# Editing a minibinder against a DUF4258 domain-containing protein

The target is a DUF4258 domain-containing protein from Dactylosporangium.

Target sequence: MVCYLPAVFPDPDPPVKPADCAALAERLVTLPFPPAATAADDWIIGRATSGPDRHFAPIAASEVLEDAPAERWTKAQDRLERRLLEVVQSLTAAWGPSQIHSFAPDFDRIIAGQAVRPVVEDITLFAYGHHANVWHRSGRTVCVVLGQLDKHYPIVLMIAVTAEPLGDGFADFRSRDDRTE

Starting binder: MTELMQMYLNKMDYDAFMVKFFEFRLEKAKNDPDGTEEEIEYLEEEIEWHKKQYEYIKREYEEEKAANQ

All structures and binding effects here are computed estimates that only experiments could confirm.

## Q53M

If Q53M is made, would you expect a stronger or weaker binder? Weaker, by prediction. The edit replaces a polar amide in the binder's second helix with a hydrophobic chain. Neither version settles into a reliable placement on the target, so contacts cannot explain the drop. The starting design remains the current lead.

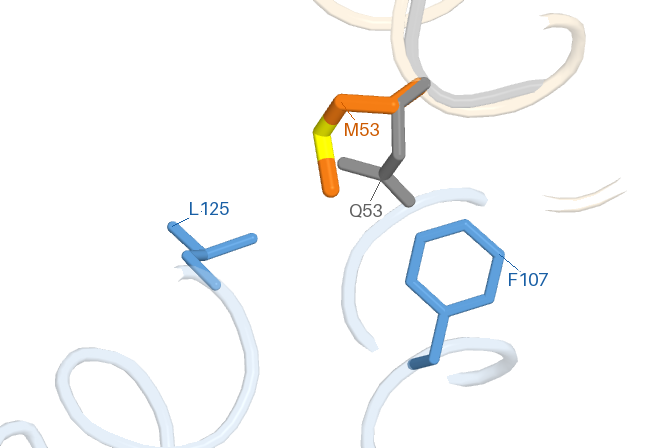
Q53M near target F107 and L125, with the old binder laid onto the new pose, the old side chain gray, the new one orange and target residues blue. Each close-up shows one of several predicted models, with close polar atoms joined by dashes; a bond that most other predictions lack is treated as absent in the text.

## E46I

Does E46I leave predicted affinity intact? No, it drops. This step trades an acid in the second helix for a branched hydrocarbon. The binder's position is uncertain both before and after, which leaves the cause open, and E46 stays.

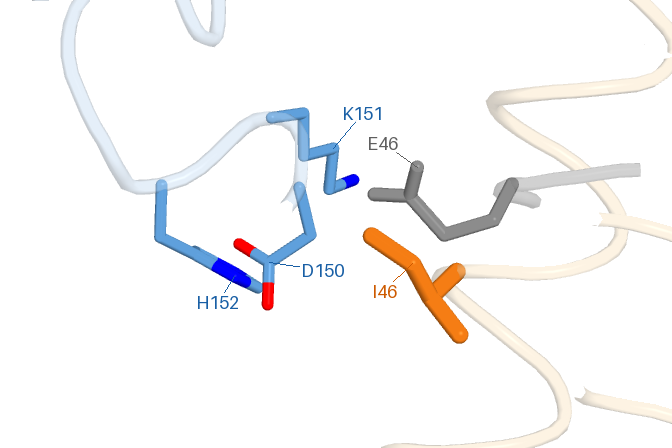
E46I with target D150, K151 and H152.

## D15F

Is the interaction likely to be reinforced by D15F? Yes, the prediction improves. Where the aspartate version has no dependable pose, the new phenylalanine in the first helix rests against target W73. An aromatic ring plausibly suits that broad indole face better than a carboxylate, which is costly to take out of water. This design becomes the current lead.

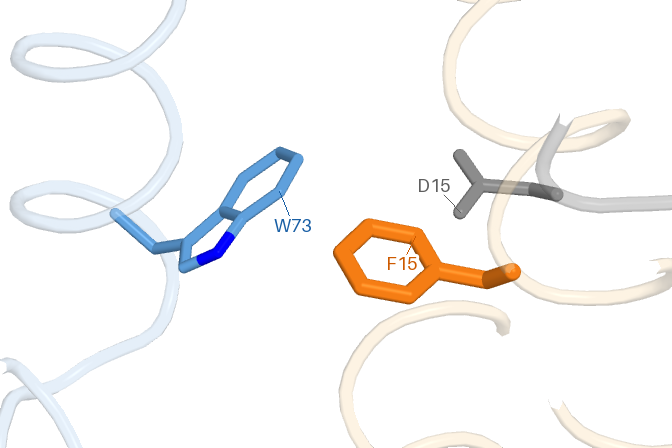
D15F with target W73.

## E45Y

Would you expect E45Y to give a stronger or weaker binder? Weaker, in the model. E45, in the second helix, only grazes target K151, yet with tyrosine there the binder has no clear placement. Losing an attraction to the lysine may matter, though so faint a contact is thin evidence. The edit is dropped.

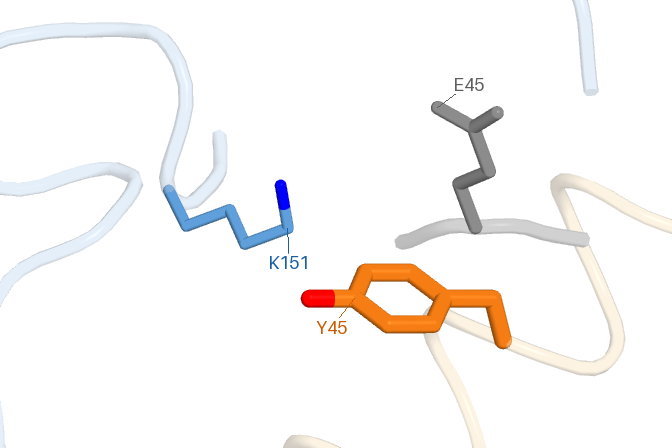
E45Y with target K151.

## N10Q and I57F

Does computed affinity survive N10Q together with I57F? No, it falls. In the current lead, N10 of the first helix brushes target Y128, and I57 of the second brushes target T74. With both side chains enlarged, the pose becomes uncertain. These slight contacts do not show which edit is responsible, and neither is kept.

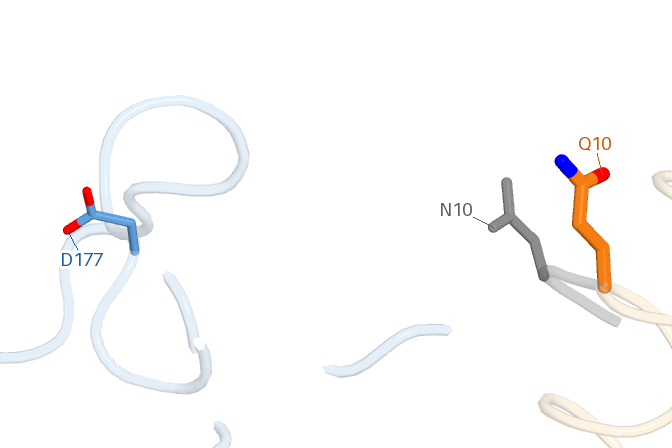
N10Q with target D177.

## F22L

Is F22L likely to reinforce the interaction? No, it likely undermines it. F22, in the first helix, lies at the fringe of target L149 and D150, and the leucine version cannot be placed reliably. The ring's light contact hardly explains this, although it might also support the binder's own fold. F22 stays.

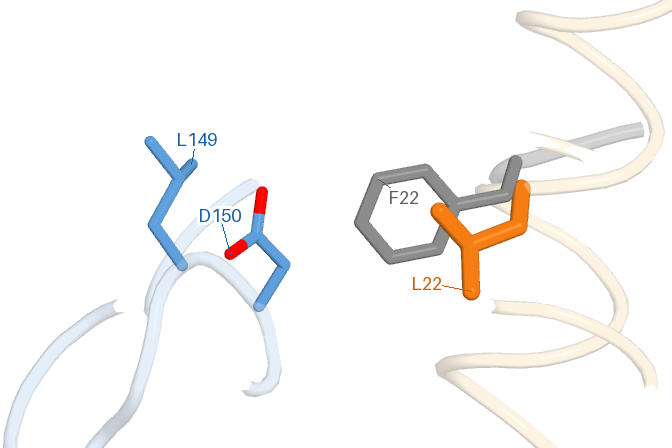
F22L with target L149 and D150.

## E46W

With E46W, is the predicted binder stronger or weaker? Weaker. In the current lead, E46 lies against target D150 and K151 and hydrogen-bonds to H152 and the K151 backbone, despite sharing the negative charge of D150. Tryptophan removes that repulsion, but the pose is no longer dependable. A bulky ring probably cannot reproduce the polar contacts along this loop, and the edit is set aside.

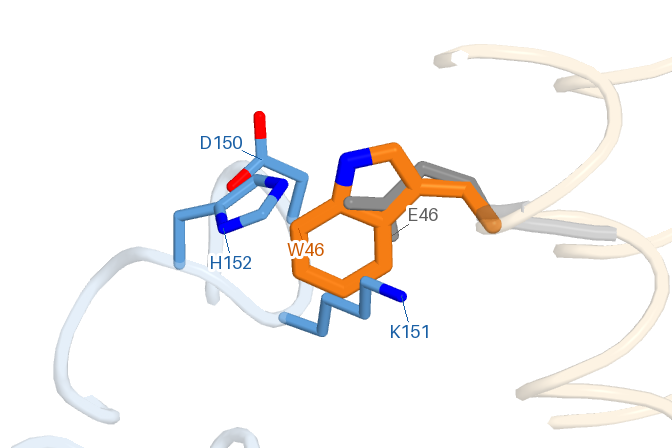
E46W with target D150, K151 and H152, the variant laid onto the earlier design's pose.

## M1N and W49Y

Do M1N and W49Y leave modelled affinity intact? No, it declines, and the binder's placement becomes doubtful. M1, at the start of the chain, makes no lasting contact with the target. W49, in the second helix, sits against target W73 and K151 and hydrogen-bonds to the E66 backbone. Losing that combination of broad ring and hydrogen bond is the likelier cause, but the edits are not tested separately. Both are discarded.

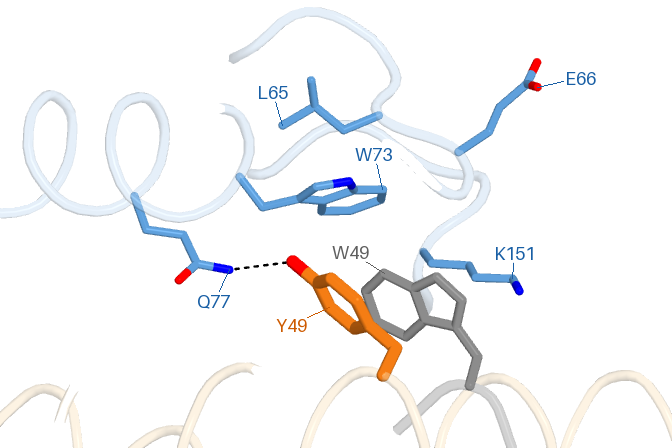
W49Y with target L65, E66, W73, Q77 and K151.

## E46Q

Is the interaction likely to be reinforced by E46Q? Yes, it likely is. Glutamine still lies along target D150 and K151 and hydrogen-bonds to H152, though the bond to the K151 backbone is not seen in this model. Elsewhere, binder K20 gains a salt bridge to target D108, and binder I57 settles against T74.

The amide appears to relieve the repulsion from D150 while keeping glutamate's shape and ability to hydrogen-bond. Isoleucine and tryptophan also remove the charge, but preserve neither feature. This is now the current lead.

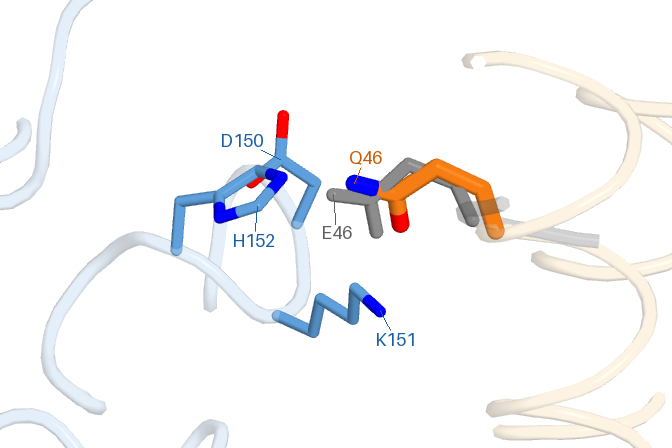
E46Q with target D150, K151 and H152.

## F24K and Q46L

If F24K and Q46L are made together, would you expect stronger or weaker binding? Far weaker, by prediction, with no trustworthy pose. One edit puts a charge where F24, in the first helix, meets hydrophobic target I111. The other removes the amide that hydrogen-bonds to target H152. Either mismatch could account for the loss, and neither edit is carried forward.

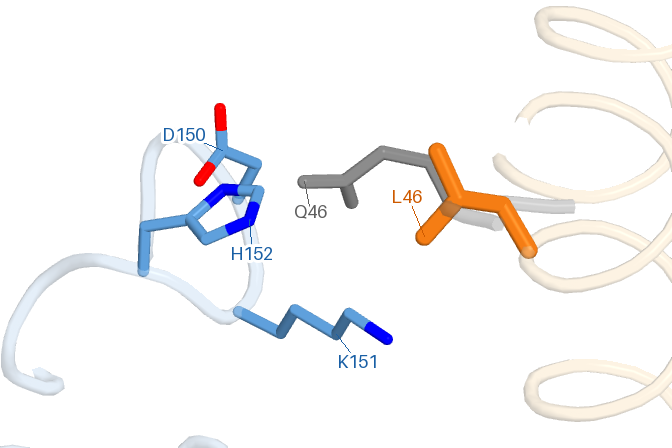
Q46L with target D150, K151 and H152.

## K11N and F17N

Do K11N and F17N leave computed affinity unchanged? No, it rises. Both sit in the first helix. K11 runs along target W73, T74 and Q77, with a hydrogen bond to Q77 and a salt bridge to D78, whereas N11 keeps only the W73 contact. F17 touches target A104, F107, Y128 and G129, while N17 retains F107 and Y128 and adds a hydrogen bond to the Y128 backbone.

Binder F24 also reaches target G113 and binder W49 presses against E66, while the salt bridge from binder K20 to D108 disappears. The new backbone bond may help seat the helix, but neither edit can be credited alone. Both enter the current lead.

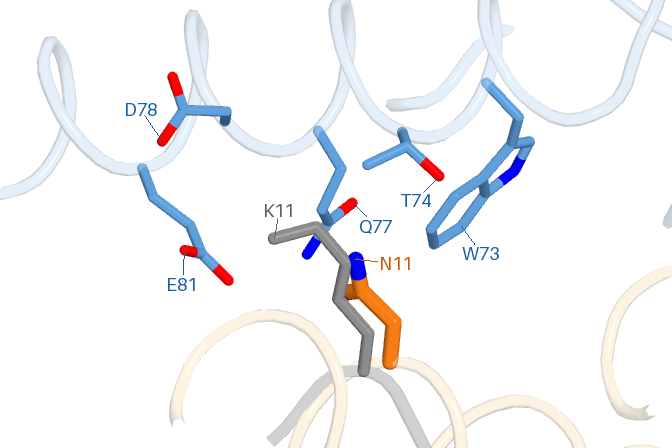
K11N with target W73, T74, Q77, D78 and E81.

## Y14W

Is Y14W likely to reinforce the interaction? Yes, the prediction is better. Y14, in the first helix, contacts target W73, Y128 and H130 and hydrogen-bonds to Q148. Tryptophan gives up that bond and lies across H130, L146, G147 and Q148, while binder F21 gains contact with target I111. The benefit may come from how the helix sits as much as from the ring itself. The edit joins the current lead.

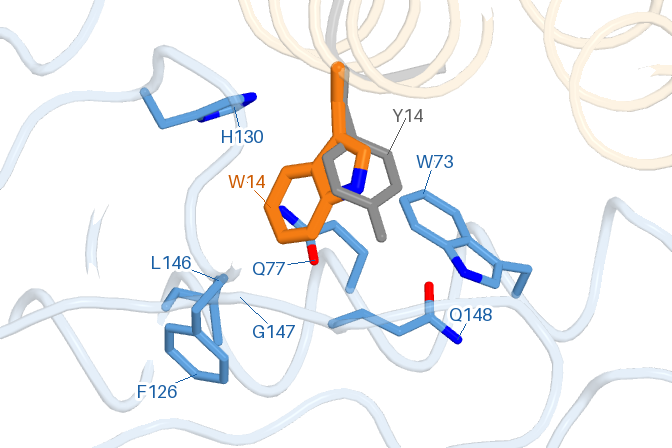
Y14W with target W73, Q77, F126, H130, L146, G147 and Q148.

## W14G and F21W

Would you expect W14G with F21W to bind more strongly or more weakly? More strongly, according to the model. Glycine loses all the ring's contacts at position 14, but its backbone hydrogen-bonds to target H130. Farther along the first helix, W21 covers target F107, I110, I111 and L125 as F21 does, though it no longer touches Y128.

Binder F15 picks up target Y128 and binder W49 picks up W73, while binder N17 and F22 stop resting against Y128 and D150, respectively. Glycine may let the helix approach closely as the larger ring fills the hydrophobic patch, but their contributions cannot be separated. The pair makes the new current lead.

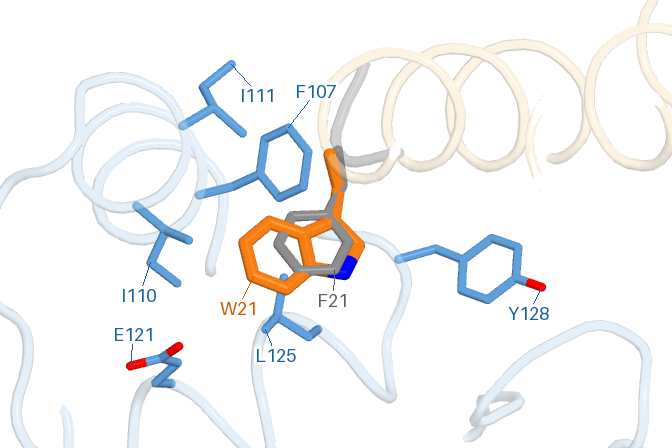
F21W with target F107, I110, I111, E121, L125 and Y128.

## I57V

Does I57V leave predicted affinity intact? Yes, it is about the same. Isoleucine and the shorter valine both just skim target T74 from the second helix, so the missing carbon probably contributes little. The current lead keeps I57.

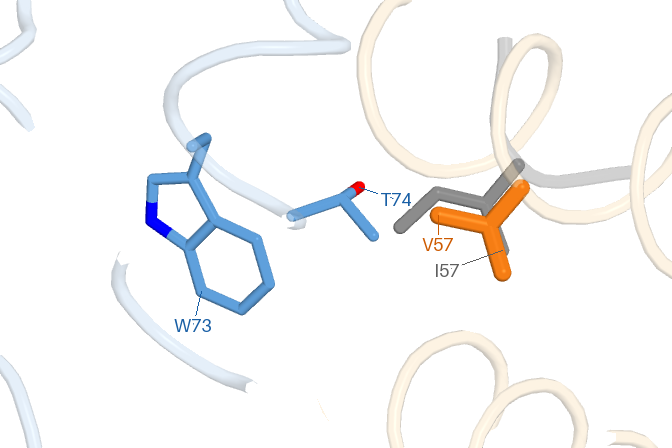
I57V with target W73 and T74.

## F24M

Is the interaction likely to be reinforced by F24M? No, it is likely left much as it is. F24 rests on target I111 and G113, while methionine makes only glancing contact with I110 and I111. This edge of the hydrophobic patch seems to tolerate a flexible nonpolar chain. With no clear gain, F24 stays.

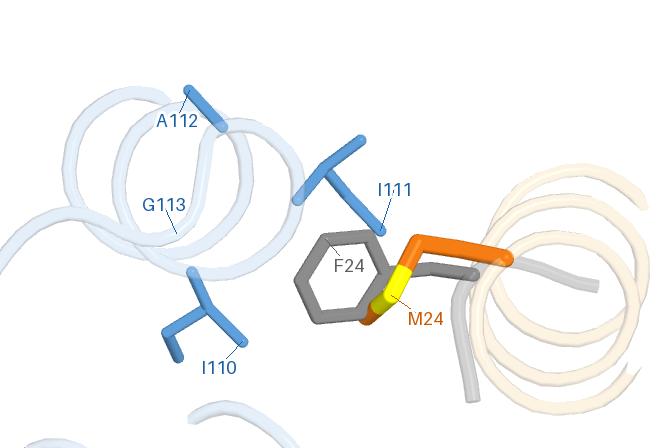
F24M with target I110, I111, A112 and G113.

## N10Q and F24I

If N10Q and F24I are combined, is the predicted binder stronger or weaker? Far weaker. N10 makes a backbone hydrogen bond to target H130, which Q10 exchanges for contact with H131. I24 still meets target I111 but loses G113.

Methionine also gives up G113 without a clear penalty, so suspicion falls on the lost H130 bond or on isoleucine's branched shape. N10Q appears in both this losing pair and an earlier one, but never alone. Neither edit is kept.

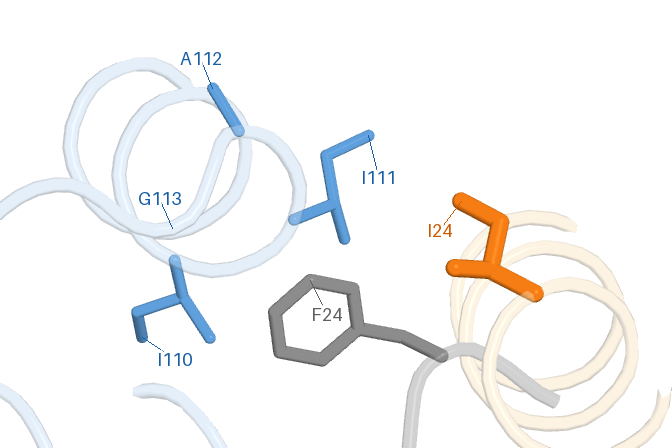
F24I with target I110, I111, A112 and G113.

## What the predictions favor

The best design overall carries K11N, Y14G, D15F, F17N, F21W and E46Q. It has a confidently modelled interface and is predicted to bind far better than the starting design.

Final binder: MTELMQMYLNNMDGFANMVKWFEFRLEKAKNDPDGTEEEIEYLEEQIEWHKKQYEYIKREYEEEKAANQ

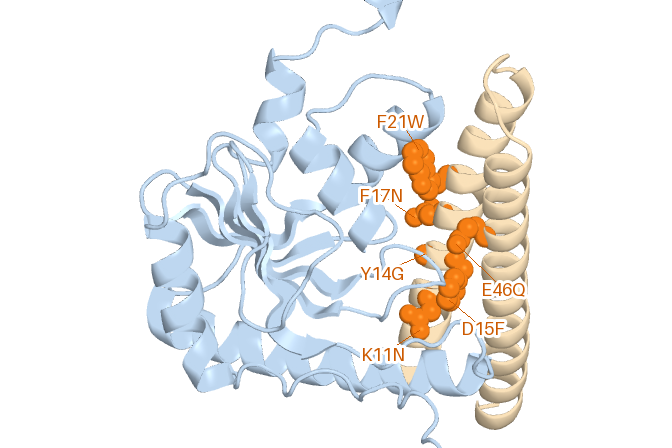
The whole final complex, with the target pale blue, the binder pale orange and side chains that differ from the start as orange spheres.

The predictions favor aromatic side chains on two target surfaces. Binder F15 and W49 meet target W73, with W49 also hydrogen-bonding to the E66 backbone. Binder W21 covers the patch of F107, I110, I111 and L125, and phenylalanine or methionine serves at position 24 on its edge.

Along the target's Y128 to H130 loop, the favored design uses small or polar residues. Binder N10 and G14 hydrogen-bond to H130 through their backbones, and N17 bonds to the Y128 backbone, while F15 and M18 lie against Y128. The gains involving G14, N17 and W21 all come from paired edits, so their individual worth is uncertain.

At the target's D150 to H152 loop, the predictions favor a neutral hydrogen-bonding side chain. In the final model, binder Q46 bonds to the K151 backbone, and neighboring Y42 bonds to D150.

The choices to avoid are an acid at binder position 15, an acid or a hydrophobic residue at 46, and the edits F22L, E45Y and Q53M, whose penalties are poorly explained. N10Q, F24K, F24I and W49Y also call for caution, although each loses only as part of a pair.